Scientist: A phenylalanine sits on a helix in the middle of this site, with binder side chains gathered around it. The target is a bacterial TerB family tellurite resistance protein, and the design is a 63-residue minibinder with three helices.

Target sequence: MSQQYFSEDEWATLLQTPNMVIMAMTLADKTDPVSFLQETQAAIQIVANEQNRPDLTSDLAKSLTASMKEIDAKDSLQGEQLLLKKQFELLGILQNLKNASEGRKTTLDHFKQVGLILGNKVTAVQAREFKDWILSMARQIAEAVKEGGLFGIGGERISRDESEMLKAIEKALDVKI

Starting binder: SDEFDRLLRKFKRLLKRALSGEDELSEEEKEEFRRIFKRLFEIYKEEYGGDFEDFAAYLLSKI

Modelled complex:
């Protein structure tokens, strides 16, 4: 389950997973940069909470989390400044996209690659546990950024567009060899 | 540069409002925020040759 189990390219792909979950769910609805910045603030915290869950079962998720924590520990920035740096990095990704549709396609292609890596490198149980972790993060982010704006106008837990994106992520992750 | 400093001041004001969530930026202000962020990176890359990660750290040192 460690980094040695995977090629460098495979590990780099897996390390992008939390960012790709954030991008997928924030791009499901709208993409103005101010709303994006506010949504990623909540989304990064949700990812951090999921990475620190005491009941996390996926050994792969634990290993990725350990690598990400090592990377963060080497950063000169900490706390709120490190959070804002991560938000700026995500905003930079957004700014390089032609439109939200390109962003959604890019994120789904990423999850397809994750599915292929899991199918080739880990057991079915390990793959299911990791996929469940991805979908748990994605659902929580969708609930935090729900349609109807930042303030929950409308009362629905997840928008139609977010529900469709969650289904698409699950399908992409289940790509067969 | 004078352009960078002027844009950075505007960026800081818009960023503070965006992060606080206390008021809504207009559609014009949101577009201005997008353009300023992009332009700041373009100037940074021209002046220092760094990548986006370097720019993000640099920008934080200025706010």
């Amino acid at each position: 389950m460690s980094q040695q189990y995977f090629s460098e390219d495979e590990w780099a792909t897996l390390l992008q997973t939390p960012n790709m979950v954030i991008m997928a769910m924030t791009l499901a609805d709208k993409t103005d940069p101010v709303s994006f910045l506010q949504e990623t603030q909540a989304a990064i915290q949700i990812v951090a909470n999921e990475q620190n869950r005491p009941d996390l079962t996926s050994d792969l998720a634990k290993s990725l989390t350990a690598s990400m924590k090592e990377i963060d520990a080497k950063d000169s920035l900490q706390g709120e400044q490190l959070l804002l740096k991560k938000q700026f990095e995500l905003l930079g990704i957004l700014q390089n996209l032609k439109n939200a549709s390109e962003g959604r396609k890019t994120t789904l292609d990423h999850f397809k690659q994750v599915g292929l890596i899991l199918g080739n490198k880990v057991t079915a149980v390990q793959a299911r546990e990791f996929k469940d972790w991805i979908l748990s993060m994605a659902r929580q982010i969708a609930e935090a950024v729900k349609e109807g704006g930042l303030f929950g106008i409308g009362g629905e837990r997840i928008s139609r567009d977010e529900s469709e994106m969650l289904k698409a992520i699950e399908k992409a992750l289940d790509v067969k060899i | 540069s004078d352009e960078f400093d002027r844009l950075l001041r505007k960026f800081k004001r818009l960023l503070k409002r965006a992060l606080s969530g206390e008021d809504e930026l207009s559609e014009e202000e949101k577009e201005e925020f997008r353009r300023i962020f992009k332009r700041l990176f373009e100037i940074y890359k021209e002046e220092y040759g760094g990548d986006f990660e370097d720019f993000a750290a640099y920008l934080l040192s200025k706010i």

Colleague: That is the target's F88, met by the binder's first and third helices. The structures and the effects on binding are all computational predictions, not measured in any experiment.

Scientist: What happens with K30->H, in the binder's second helix?

Colleague: It scores far below the starting design. K30 forms a salt bridge with target D32 and rests against V34, whereas the variant has no reliable placement. Histidine, shorter and mostly uncharged, probably cannot maintain that bridge.

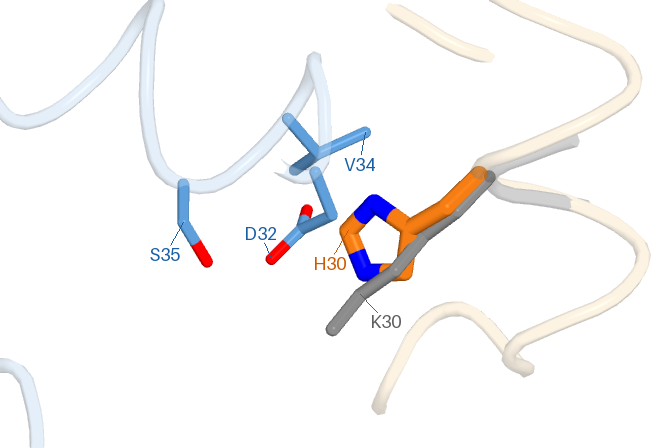
K30->H is overlaid on the earlier pose, with the old side chain gray, the new one orange, and target D32, V34 and S35 blue. Only one of the repeated predictions is pictured each time, with dashes for its possible hydrogen bonds; the text goes by what most predictions agree on, which may be fewer bonds.

Scientist: And L60->G, in the third helix?

Colleague: This also scores far below the start. L60 lies against target L77, L84, K85 and F88; with glycine, the arrangement of the complex is uncertain. Removing the side chain entirely may both sacrifice packing and loosen the helix.

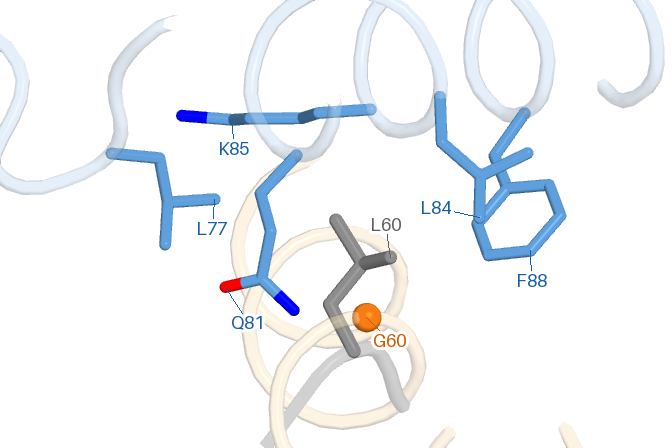
L60->G is overlaid on the earlier pose beside target L77, Q81, L84, K85 and F88.

Scientist: How does L19->W fare in the first helix?

Colleague: Far below the start. Leucine nestles against target L37 and L84, while the tryptophan variant cannot be placed with confidence. Its rigid double ring may be too bulky for that space.

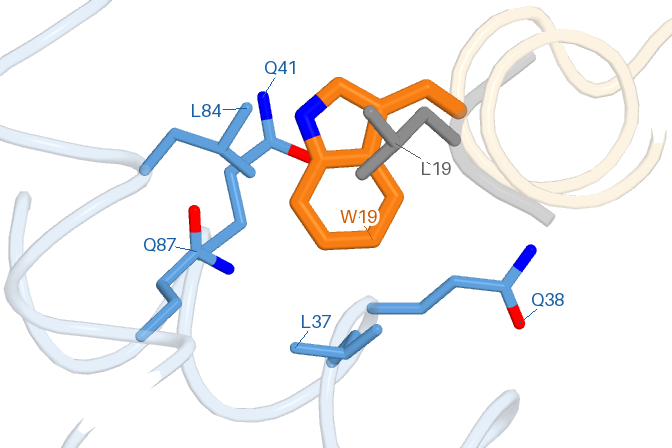
L19->W is shown with target L37, Q38, Q41, L84 and Q87.

Scientist: The next step pairs F37->I in the second helix with F52->Y in the third. What follows?

Colleague: The pair scores below the start. F37 meets target L91 and Q95, and binder F52 covers target F88, E89 and G92. The variant's contacts are uncertain. Losing a ring or burying a hydroxyl could each be costly, but their effects cannot be separated.

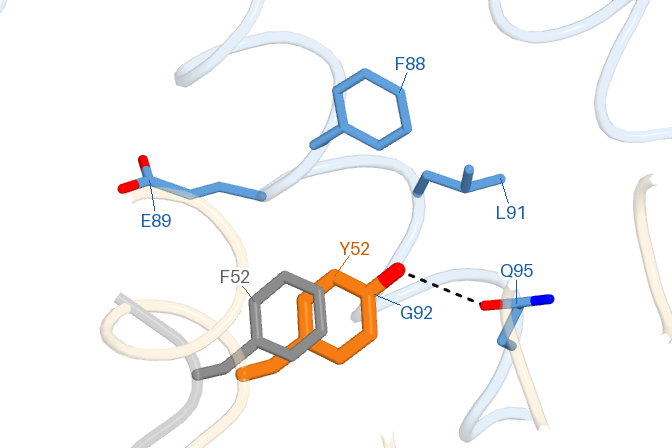
F52->Y appears beside target F88, E89, L91, G92 and Q95.

Scientist: What about R34->M in the second helix, together with A57->S in the third?

Colleague: That scores far above the start and becomes the best design so far. R34 touches only target P33, while methionine also reaches L91 and Q95. Binder A57 has no stable contact, but serine donates or accepts a hydrogen bond readily, and here forms one with target K85. The added nonpolar packing, the hydrogen bond or both may be responsible.

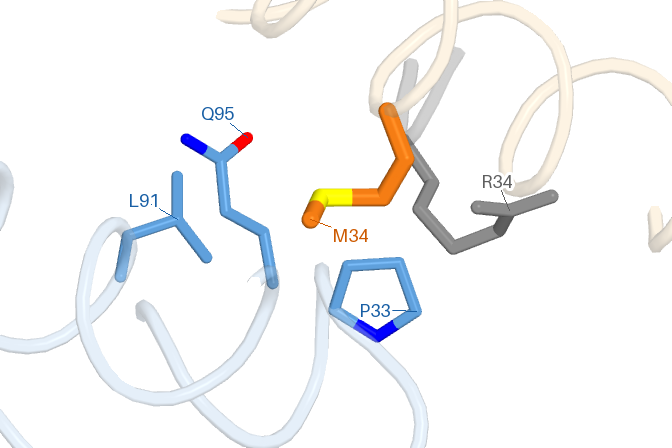
R34->M is drawn with target P33, L91 and Q95.

Scientist: With both carried forward, what does F33->L do in the second helix?

Colleague: The variant scores far below the best design so far. F33 sits against target L37 and L91, and with leucine no dependable pose emerges. Hydrophobicity alone seems insufficient, so the ring's size and shape probably matter.

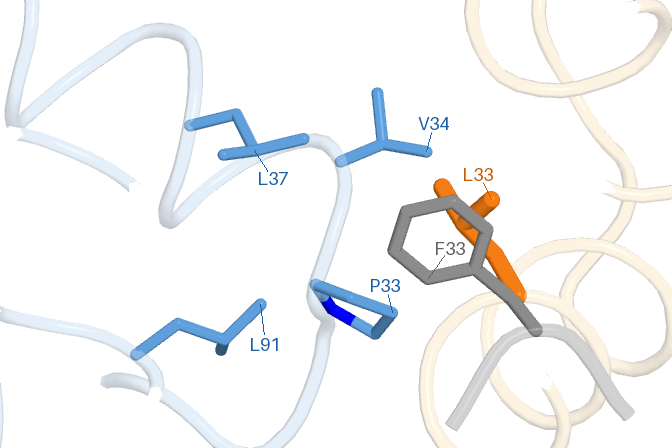
F33->L is shown near target P33, V34, L37 and L91.

Scientist: And K38->Y, farther along that helix?

Colleague: It scores far below the best design so far. Lysine and tyrosine both lean on target Q95, so the contacts leave the drop unexplained.

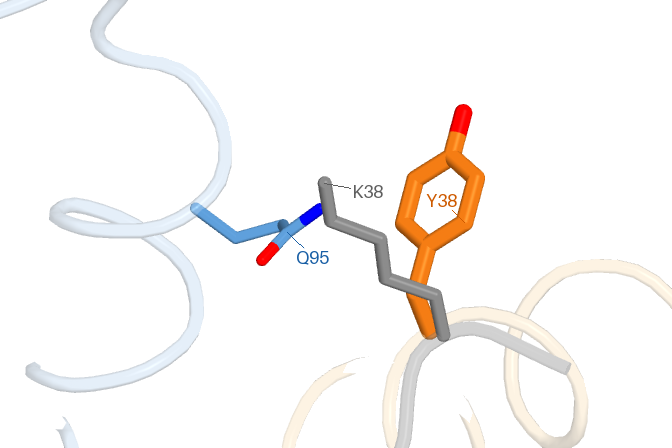
K38->Y appears next to target Q95.

Scientist: Back in the first helix, how does A18->E compare?

Colleague: Far below as well. A18 fits against target V34, and its backbone forms a hydrogen bond with target Q38. The glutamate variant has no convincing docked position, perhaps because a longer, charged side chain disrupts this close approach.

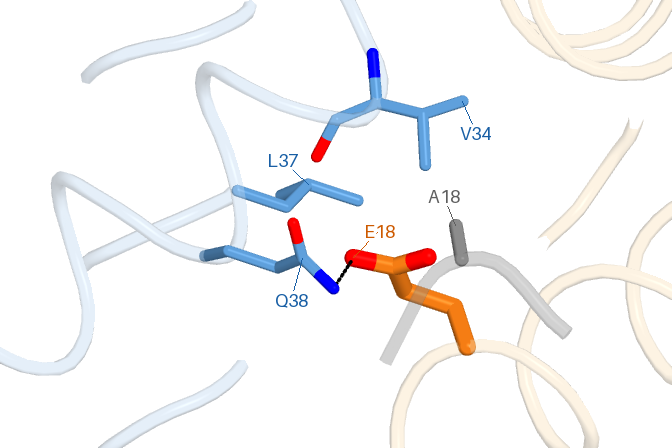
A18->E is drawn beside target V34, L37 and Q38.

Scientist: What comes of L25->F, in the loop between the first two helices?

Colleague: This mutation scores above the best design so far and is kept. Leucine only grazes target V34, while phenylalanine settles against it, although binder K30 loses its own contact there. The broader ring plausibly covers the nonpolar valine better.

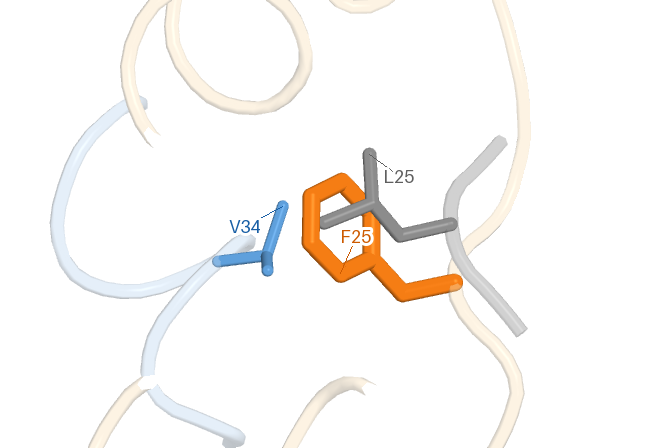
L25->F is shown with target V34.

Scientist: Then F25->Y, at the same position?

Colleague: Tyrosine scores below phenylalanine, so F25 stays. Both rings contact target V34, but binder E53 stops packing against target K85. The hydroxyl may be unwelcome beside a nonpolar surface, though the shift elsewhere could also contribute.

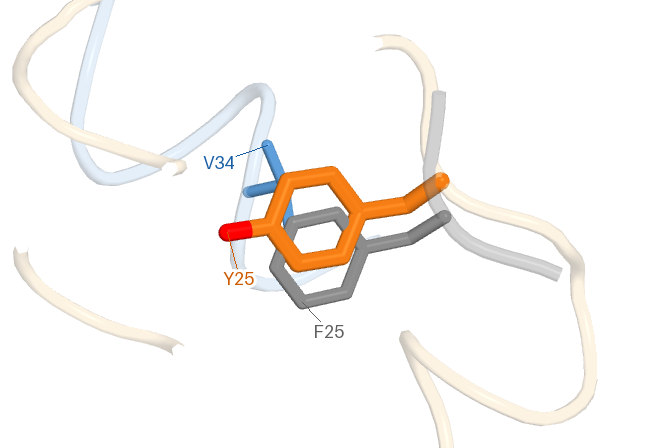
F25->Y appears alongside target V34.

Scientist: How does K38->Y do now that F25 is present?

Colleague: It scores below the best design so far. Here lysine just brushes target Q95; tyrosine makes fuller contact, but binder F37 loses its hold on that residue. One contact may simply be displacing a more useful one.

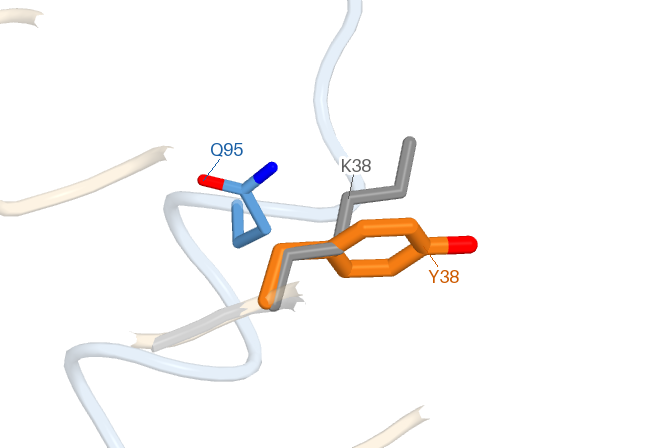
K38->Y is drawn with target Q95.

Scientist: And L60->F, in the third helix?

Colleague: It scores about level with the best design so far, which keeps leucine. Phenylalanine retains target L84, K85 and F88, gives up L77, and adds a hydrogen bond from its backbone to Q81. Binder L15 and F33 gain contact with target L84 and F88 respectively, while binder K30 leaves target P33 and binder F37 leaves target L91 and Q95. The gains and losses may cancel.

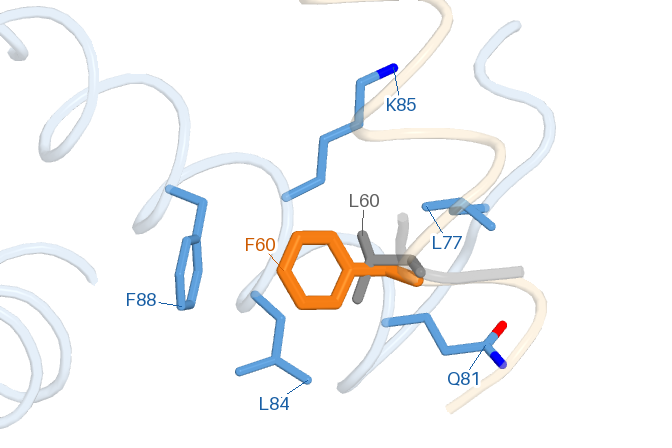
L60->F is shown among target L77, Q81, L84, K85 and F88.

Scientist: What does M34->E do in the second helix?

Colleague: Glutamate scores far below methionine. M34 spans target P33, L91, L94 and Q95, whereas glutamate loses the leucines. Binder A56 gains target F88, but binder A18 and K30 slip off target V34 and P33 respectively. A charge probably suits this leucine patch poorly, consistent with the original arginine also missing it.

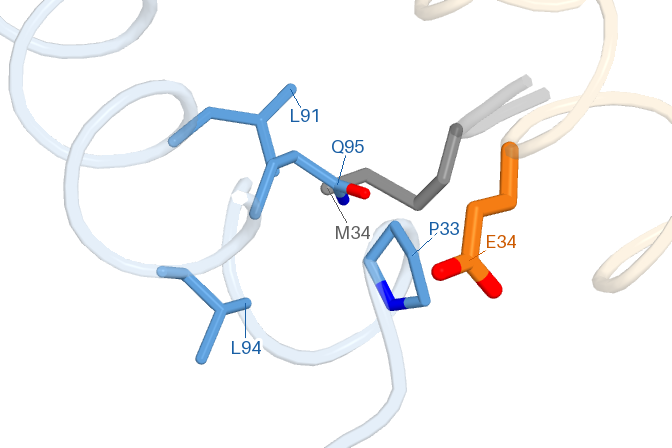
M34->E appears with target P33, L91, L94 and Q95.

Scientist: How about G21->Y in the first loop, combined with F37->Y in the second helix?

Colleague: Together they score far below the best design so far. G21 scarcely reaches target Q38, while Y21 lies against it and forms hydrogen bonds with its backbone and with target Q41. Binder Y37 keeps target L91 and Q95 but trades packing against F88 for a hydrogen bond to its backbone. Binder E53 moves off target K85 and away from the like-charged D75. The new bonds may not repay the cost of stripping water from polar groups, or the loop may need glycine's flexibility. Neither mutation can be blamed alone.

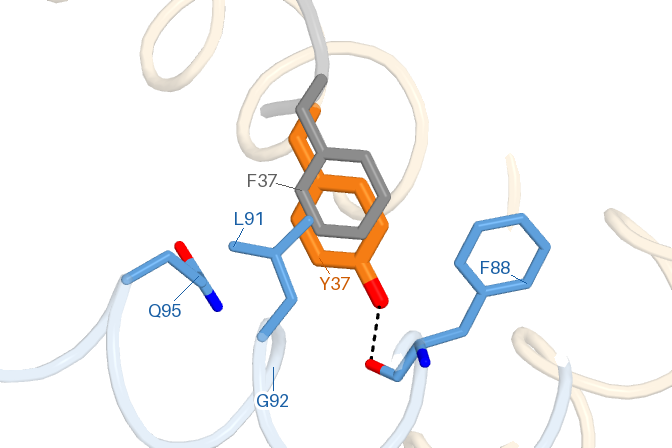
F37->Y is drawn near target F88, L91, G92 and Q95.

Scientist: Where does L60->A, in the third helix, come out?

Colleague: It scores above the best design so far and takes its place. Alanine loses target L77 but still meets L84, K85 and F88. Binder S57 now rests on target K85, binder I63 reaches target L84, and the backbone of binder S61 forms a hydrogen bond with target Q81. Binder E53 escapes the like charge of target D75, though its packing against K85 goes, as does that of binder F52 against target E89. A small side chain may let the helix seat better. Unlike glycine, alanine keeps a methyl group and favors a helix.

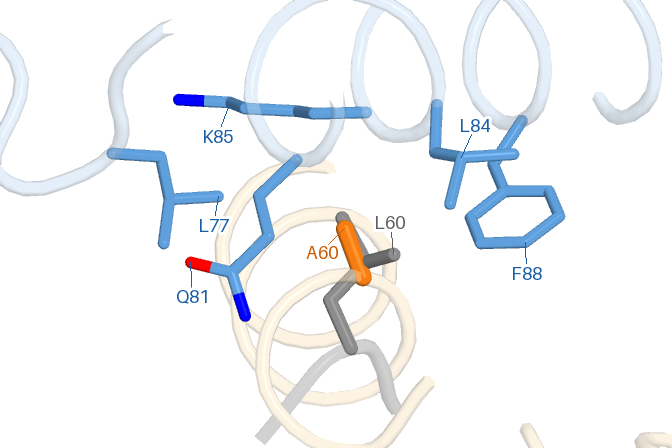
L60->A is shown beside target L77, Q81, L84, K85 and F88.

Scientist: What happens when a step combines L59->I and A60->L in that helix?

Colleague: The combination scores below the best design so far. Either side chain at 59 contacts target F88. L60 regains target L77 and makes a backbone hydrogen bond to Q81, and binder L19 gains target L84. However, the new contacts of binder S57, S61 and I63 vanish, and E53 returns toward target D75 and K85. Given the previous step, restoring leucine could explain the decline; isoleucine's share is unknown.

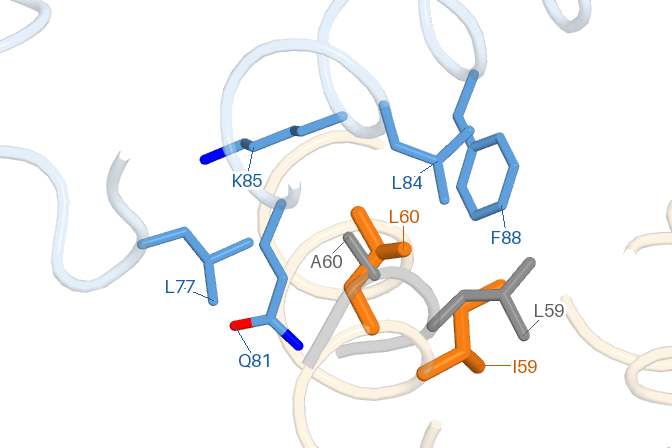
L59->I and A60->L appear with target L77, Q81, L84, K85 and F88.

Scientist: And A56->V, a turn earlier?

Colleague: It scores roughly even, so alanine remains. A56 skims target K85, F88 and E89, while valine presses against K85 and F88, and binder S57 gains a hydrogen bond to target K85. The added contact brings no clear predicted benefit.

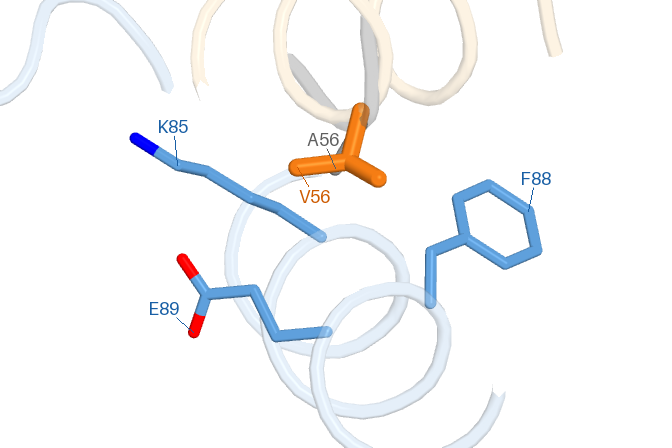
A56->V is drawn with target K85, F88 and E89.

Scientist: Which design is best overall?

Colleague: The one carrying L25->F, R34->M, A57->S and L60->A. It scores far above the start, and its interface is predicted with confidence.

Final binder: SDEFDRLLRKFKRLLKRALSGEDEFSEEEKEEFMRIFKRLFEIYKEEYGGDFEDFASYLASKI

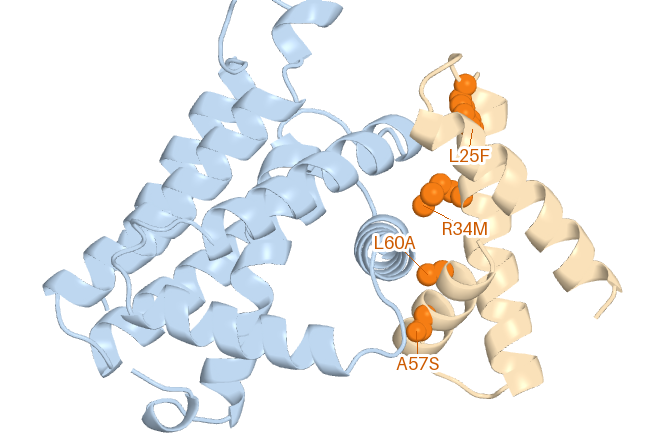
The final complex shows the target in pale blue and the binder in pale orange, with side chains that differ from the start as orange spheres.

Scientist: So what does this target want from a binder?

Colleague: The predictions favor a nonpolar cradle around target F88, built from binder F11, L15, F37, F52, L59, A60 and I63. Position 60 does best with alanine, tolerates leucine or phenylalanine, and fares badly with glycine. The adjoining target patch of P33, V34, L37 and L91 favors closely fitted nonpolar side chains: alanine at binder position 18, leucine at 19, phenylalanine at 25 and 33, and methionine at 34. Polar contacts complete the modeled interface, with salt bridges from binder K30 to target D32 and from binder E53 to target K85, plus hydrogen bonds from the binder's backbone to target Q38 and Q81.

The predictions argue against glutamate at binder positions 18 and 34, tryptophan at 19, histidine at 30 and leucine at 33. Tyrosine is disfavored at 25 and 38, and the combinations placing it at 21, 37 or 52 also score below their parents, even where it adds hydrogen bonds.